Mutational analysis of a nanobody designed against YabP

The starting design is a 113-residue nanobody (VHH) modelled against the sporulation protein YabP, where it lies across a patch made mostly of β-strands. All structures and outcomes here come from computed predictions, not from measurements of binding.

Target sequence: MKYEGGVYMENHVLNIDNRERLTVTEVADVDSFNEETILITLKSGGLVIKGQKLHIQKLDLAEGKAIITGEINSAVYTEKKNKSEKSLVRRIFE

Starting nanobody: QVQLQESGGGLVQPGGSLRLSCAASGTLVKDDVMGWYRQAPGKERELVASITSSGSRNYAESVEGRFTISRDNVKNTLYLQMNSLKPEDTAMYYCRDLNRQSWGQGTQVTVSS

Folding the sequences together gives this model.
């Protein structure tokens, strides 16, 4: 078995530097965002990021990558939801 | 090349209304994550309103209930309806396409009696 530059063997990664820069992979969509809450759909499920002065510095859906800056307070994985449940979750966390 | 051009700013009295427009070319606003931002003198640029490709809309607490973000996919234009304007809404307003890392040039909104 051979490692081929990370593409085939790449897994989901979430990295937070100094609680001020968050890089996340396997991003399928951004469902909702403001400066305090960002809801992300991952290929595997949902991700809720909470903080202050949050900004999406980069969004590359072709590569499935997002870079978020600001004061990062939490990052919480959620299960995949149907459309109704996603709307309710957005209301609760916003 | 993606181009975003804001318009509709101006001078308005407190309690008044304005509708900002952001005409886009080189991308379709319906497919992208878009936002309106503002920057007052001496302050950081802040997110005012956002809309996603699925149509989810969000607002800063300071404008909730007064501002409405929307888009017209036929005209490829993003809007910000601003009602019940207050002096603290005075700022340069910018349109941003997050998928394209693009900003407009800005349009000035001044709320003053």
């Amino acid at each position: 078995m051979k490692y081929e530059g990370g593409v085939y063997m790449e897994n989901h990664v979430l990295n937070i530097d100094n609680r001020e820069r968050l890089t996340v992979t396997e991003v399928a969509d951004v469902d909702s965002f403001n400066e305090e809450t960002i809801l992300i759909t991952l290929k595997s499920g949902g991700l809720v990021i909470k903080g202050q002065k949050l900004h999406i510095q980069k969004l590359d859906l072709a590569e499935g990558k997002a870079i978020i800056t600001g004061e990062i307070n939490s990052a919480v994985y959620t299960e995949k939801k149907n459309k109704s449940e996603k709307s309710l979750v957005r209301r609760i966390f916003e | 090349q993606v181009q975003l051009q804001e318009s509709g700013g101006g001078l308005v009295q407190p309690g008044g209304s304005l509708r900002l427009s952001c005409a886009a070319s080189g991308t379709l606003v319906k497919d992208d994550v878009m936002g309106w931002y503002r920057q007052a003198p001496g302050k950081e640029r802040e997110l005012v309103a956002s809309i996603t490709s699925s149509g989810s809309r969000n607002y800063a607490e300071s404008v909730e209930g007064r501002f409405t973000i929307s888009r017209d996919n036929v005209k490829n234009t993003l809007y910000l309806q601003m009602n019940s304007l207050k002096p603290e809404d005075t700022a340069m307003y910018y349109c941003r396409d997050l998928n394209r890392q693009s900003w407009g040039q800005g349009t000035q909104v001044t709320v003053s009696s």

Residues are numbered sequentially along each chain, not by an antibody scheme. Target F33 is contacted by binder V33 in CDR1, L47 in the framework, S50 and N58 in CDR2, and L98 in CDR3. Binder V33 also reaches target L59, L98 reaches target I56, and Q101 rests on target K58.

Binder L47, S50, T52 and R96 form hydrogen bonds with the target backbone at E35, F33, D31 and I56, respectively, and binder N58 forms one with target S32. In the framework, E44 makes a salt bridge with target K53, while E46 and E61 sit near the like charges of target E35 and E36. Each round mutates the best binder so far, called the template, and is compared with it.

In round 1, V33F/S56K/R96W seems to diminish predicted affinity sharply, and the template is kept. In the template, binder V33 lies against target F33 and L59, S56 only grazes target D31 and S32, and R96 bonds to the target backbone. The variant cannot be placed reliably. The new aromatic rings may crowd the interface, but the mutations cannot be judged separately.

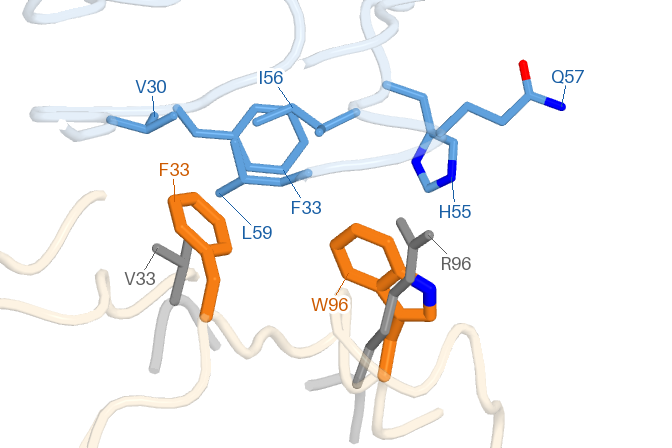
V33F and R96W near target F33, I56 and L59, with old side chains in gray, new ones in orange and target residues in blue. Each close-up shows one of several predicted models, with close polar atoms joined by dashes; the text goes by what most predictions agree on, which may be fewer bonds.

Round 2 tests S50F/R96I/N99L. Once these are in the sequence, computed affinity is much lower, and they are dropped. All replace polar side chains with hydrophobic ones that cannot hydrogen-bond, although binder S50 and R96 both bond to the target backbone and N99 only skims target L59 and L61. No dependable pose emerges, so the lost bonds are only a possible cause.

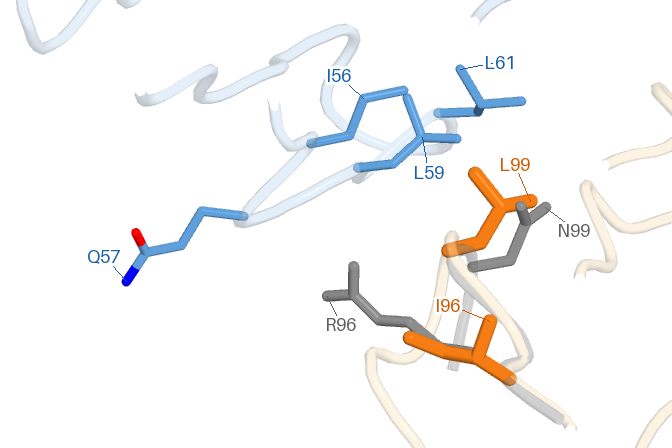
N99L and R96I near target I56, Q57, L59 and L61, with the variant overlaid on the template's pose.

Given Q101L, the round 3 variant is expected to fall short of the template in binding, and it is set aside. Binder Q101 lies against target K58, whose long aliphatic stem could in principle suit a leucine. The variant's placement is uncertain, however, and the contacts offer no explanation for the decline.

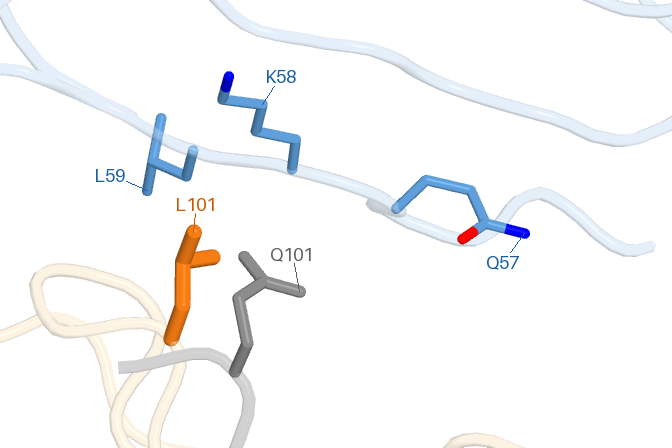
Q101L beside target Q57, K58 and L59.

In round 4, S50E appears to weaken predicted binding greatly and is not retained. Binder S50 sits against target F33 and bonds to its backbone. The variant has no reliable pose. Glutamate is longer and negatively charged, and it probably fits poorly where a small hydroxyl meets the target's main chain.

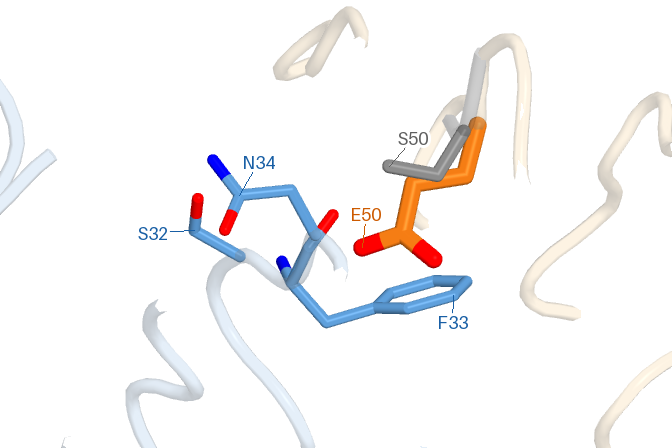
S50E near target S32, F33 and N34, with the variant overlaid on the template's pose.

With S53R/L98F/Q101L in the sequence in round 5, modelled affinity is higher, and this variant becomes the template. Binder S53 hardly reaches target D29, whereas R53 forms a salt bridge with it and lies against target L61. Binder F98 keeps the leucine's contacts with target F33 and I56, now through an aromatic ring, and L101 stays on target K58.

Elsewhere, binder Y37 gains a hydrogen bond to target H55, binder N58 settles against target N34, and binder E46 is no longer close to target E35. Since Q101L alone is unfavorable, the gain plausibly comes from the other mutations or from the combination, but none can be credited individually.

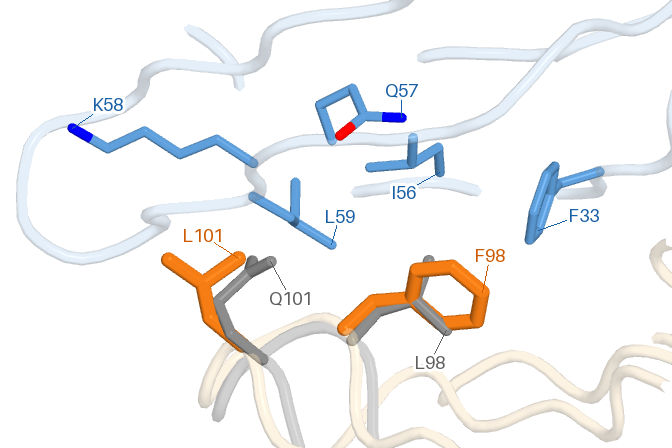
L98F and Q101L with target F33, I56, K58 and L59.

Given S56T, the round 6 variant is expected to surpass the template in binding, and the mutation is carried forward. In the round 5 design, binder S56 hydrogen-bonds to the backbone of target D31, while T56 instead rests against target S32. Threonine keeps a hydroxyl and adds a methyl group, which may give a closer fit to this strand.

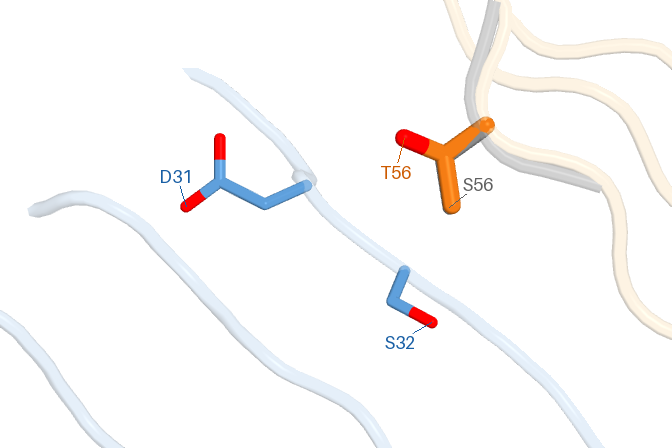
S56T beside target D31 and S32.

In round 7, R57L seems to leave predicted affinity essentially intact, and the template keeps its arginine. Neither side chain at this CDR2 position of the binder makes a persistent contact with the target, which probably explains why exchanging a charge for a hydrophobic group matters so little.

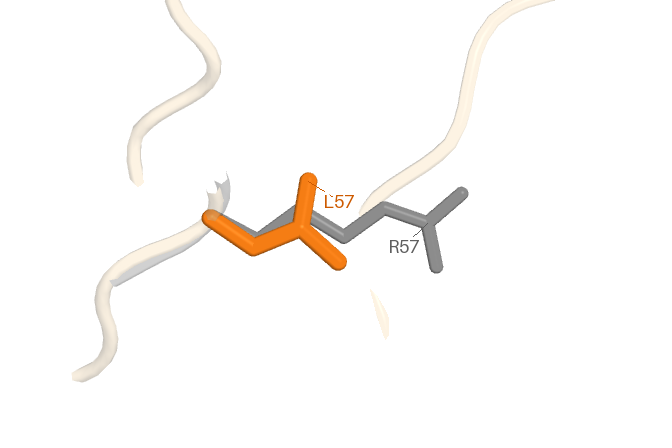
R57L, with the template overlaid on the variant's pose and no target residue near enough to be drawn.

Round 8 introduces V33T/R53S/T56F. Computed affinity is then far lower, and the template stands. The mutations put a hydroxyl where binder V33 meets target L59, remove the arginine that pairs with target D29, and place a large ring where T56 meets target S32. Any of these could be costly, and without a trustworthy pose their effects cannot be separated.

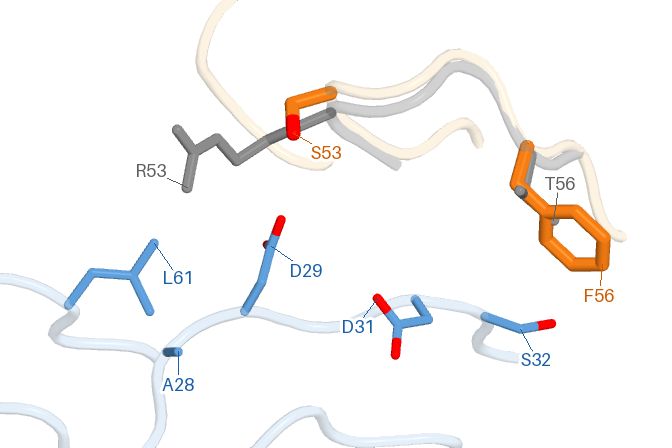
T56F and R53S near target D29, D31, S32 and L61, with the variant overlaid on the template's pose.

Given T52K/N58T/L101Q, the round 9 variant is expected to bind far less well than the template, and it is discarded. In the template, binder T52 lies against target D31 and S32, N58 hydrogen-bonds to target S32 and N34, and L101 covers target K58. The variant's position is unresolved. Lysine may be too long at 52, or threonine too short to replace the asparagine's bonds, but neither is tested alone.

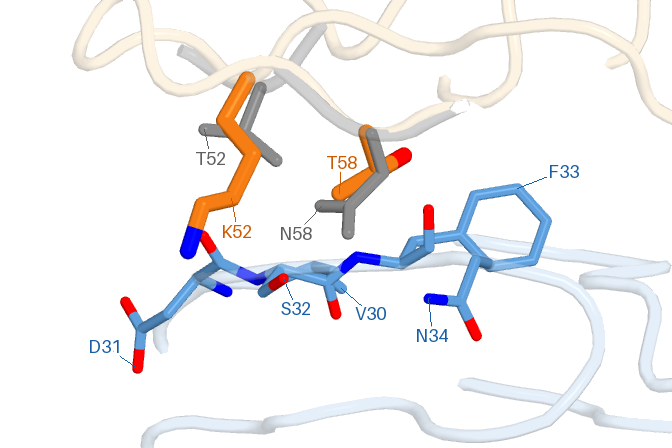
N58T and T52K along target V30 to N34, with the variant overlaid on the template's pose.

In round 10, V33L seems to enhance predicted affinity greatly and enters the template. In the round 6 design, binder V33 packs only against target L59, whereas leucine reaches target V30 and F33 as well. Its extra carbon and more distant branch point probably let it fill this hydrophobic patch. The gain comes even though binder R53 eases away from target L61 and binder T56 from target S32.

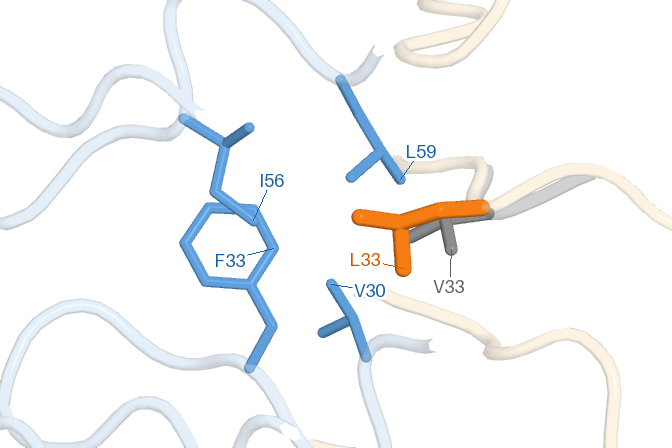
V33L among target V30, F33, I56 and L59.

Once S50D is in the sequence in round 11, modelled affinity is much lower, so serine stays. Binder S50 still bonds to the backbone of target F33, and the aspartate variant yields no reliable pose. Aspartate is shorter than the glutamate of round 4, yet both fare badly. This suggests that the site needs a neutral hydrogen-bond donor, very little bulk, or both.

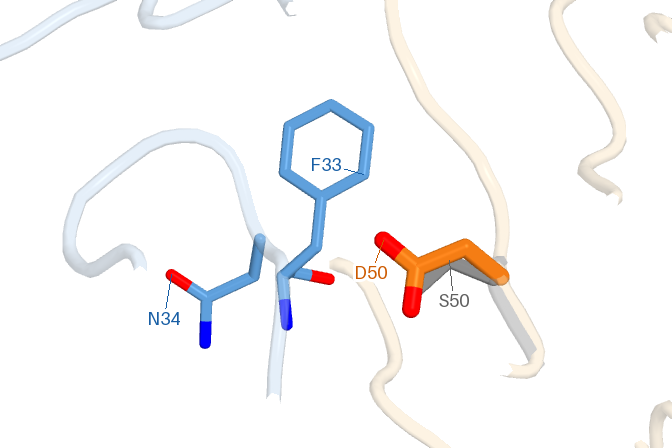
S50D near target F33 and N34, with the variant overlaid on the template's pose.

Given R53Y, the round 12 variant is expected to fall far short of the template in binding, and it is not adopted. Binder R53 now only brushes target D29 and L61, so its direct contacts do not account for so large a loss. The variant cannot be placed with confidence. Tyrosine preserves bulk but gives up the positive charge.

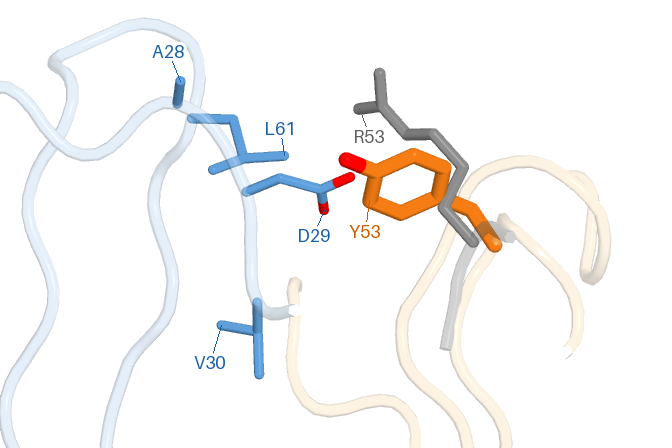
R53Y near target D29, V30 and L61, with the variant overlaid on the template's pose.

In round 13, R53N appears to reduce predicted affinity steeply, and arginine is kept. Asparagine is smaller and polar, but it too is uncharged beside target D29 and gives no settled pose. The bulk of the tyrosine is therefore unlikely to be the whole explanation for round 12.

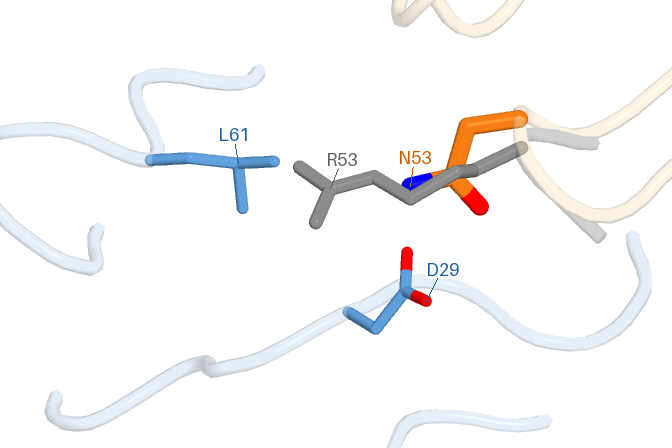
R53N beside target D29 and L61.

Round 14 restores the original serine with R53S. Computed affinity is far lower, the pose is again uncertain, and the template is unchanged. Large, medium and small neutral residues thus all fare worse than arginine at binder position 53. One inference is that its positive charge attracts the acidic target residues D29 and D31 even without a steady salt bridge.

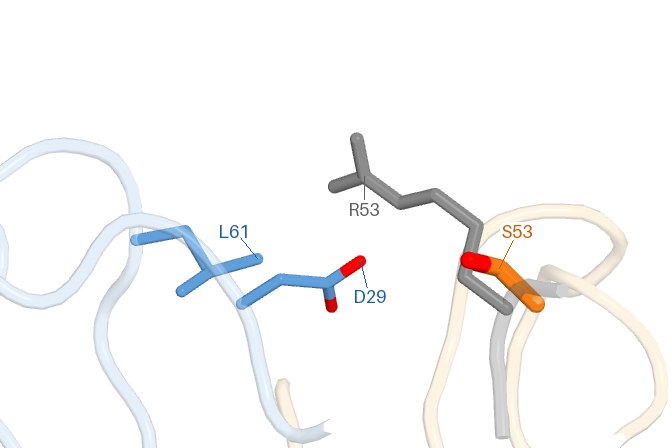
R53S near target D29 and L61, with the variant overlaid on the template's pose.

Given T56I/F98Y/N99Q, the round 15 variant is expected to bind much more weakly than the template, and it is not carried forward. The mutated sites keep their partners: binder Y98 lies on target F33 and I56, I56 of the binder grazes target D31 and S32, and Q99 grazes target L59 and L61.

Elsewhere, binder T52 gains contact with target S32 and F33 and a bond to the D31 backbone, but binder Y37 no longer packs against target H55, and binder N58 loses its bond to target N34. These shifts, or the tyrosine hydroxyl in a hydrophobic site, may contribute, though the contacts point to no single cause.

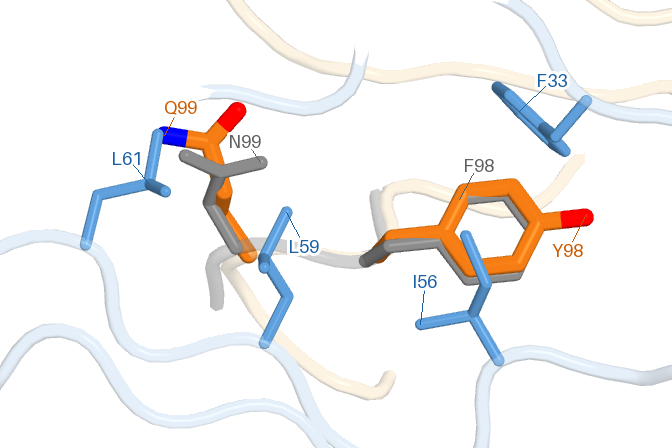
F98Y and N99Q with target F33, I56, L59 and L61.

In round 16, T52R seems to diminish predicted affinity severely and is not retained. Binder T52 sits directly against target D31, so a positive charge might look complementary, yet the variant has no dependable pose. Together with the lysine in round 9, this suggests that there is too little room for a long basic side chain.

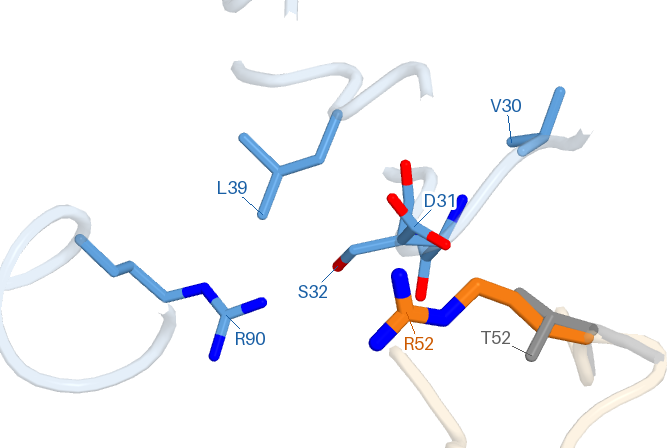
T52R near target V30, D31, S32 and R90, with the variant overlaid on the template's pose.

The best design overall is that of round 10, which carries V33L/S53R/S56T/L98F/Q101L. Its interface is modelled with confidence, and it is predicted to bind far better than the starting nanobody.

Final nanobody: QVQLQESGGGLVQPGGSLRLSCAASGTLVKDDLMGWYRQAPGKERELVASITRSGTRNYAESVEGRFTISRDNVKNTLYLQMNSLKPEDTAMYYCRDFNRLSWGQGTQVTVSS

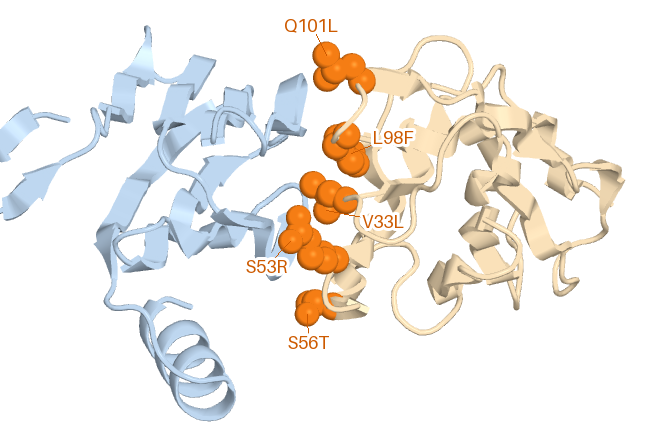
The whole final complex, with the target in pale blue, the binder in pale orange and the side chains that differ from the start as orange spheres.

The predictions favor a binder that covers the hydrophobic patch formed by target V30, F33, I56 and L59. Leucine at binder position 33 gives the clearest single gain, while L47 and F98 also enclose target F33. Binder F98, and L101 on target K58, are supported only as part of a combination.

Along the target strand from D31 to N34, the predictions favor compact, neutral, polar side chains: serine at binder position 50, threonine at 52 and 56, and asparagine at 58. Arginine is preferred at 53, near target D29. Binder Y37 bonds to target H55, and binder R96 to the target backbone, now at Q57, although neither is tested alone. Binder position 57 tolerates leucine as well as arginine.

The changes to avoid, on these predictions, are acidic residues at binder position 50, long basic residues at 52 and loss of the arginine at 53. Aromatic or polar residues at 33, larger residues at 56 and replacements of R96 also warrant caution, though they appear only alongside other mutations.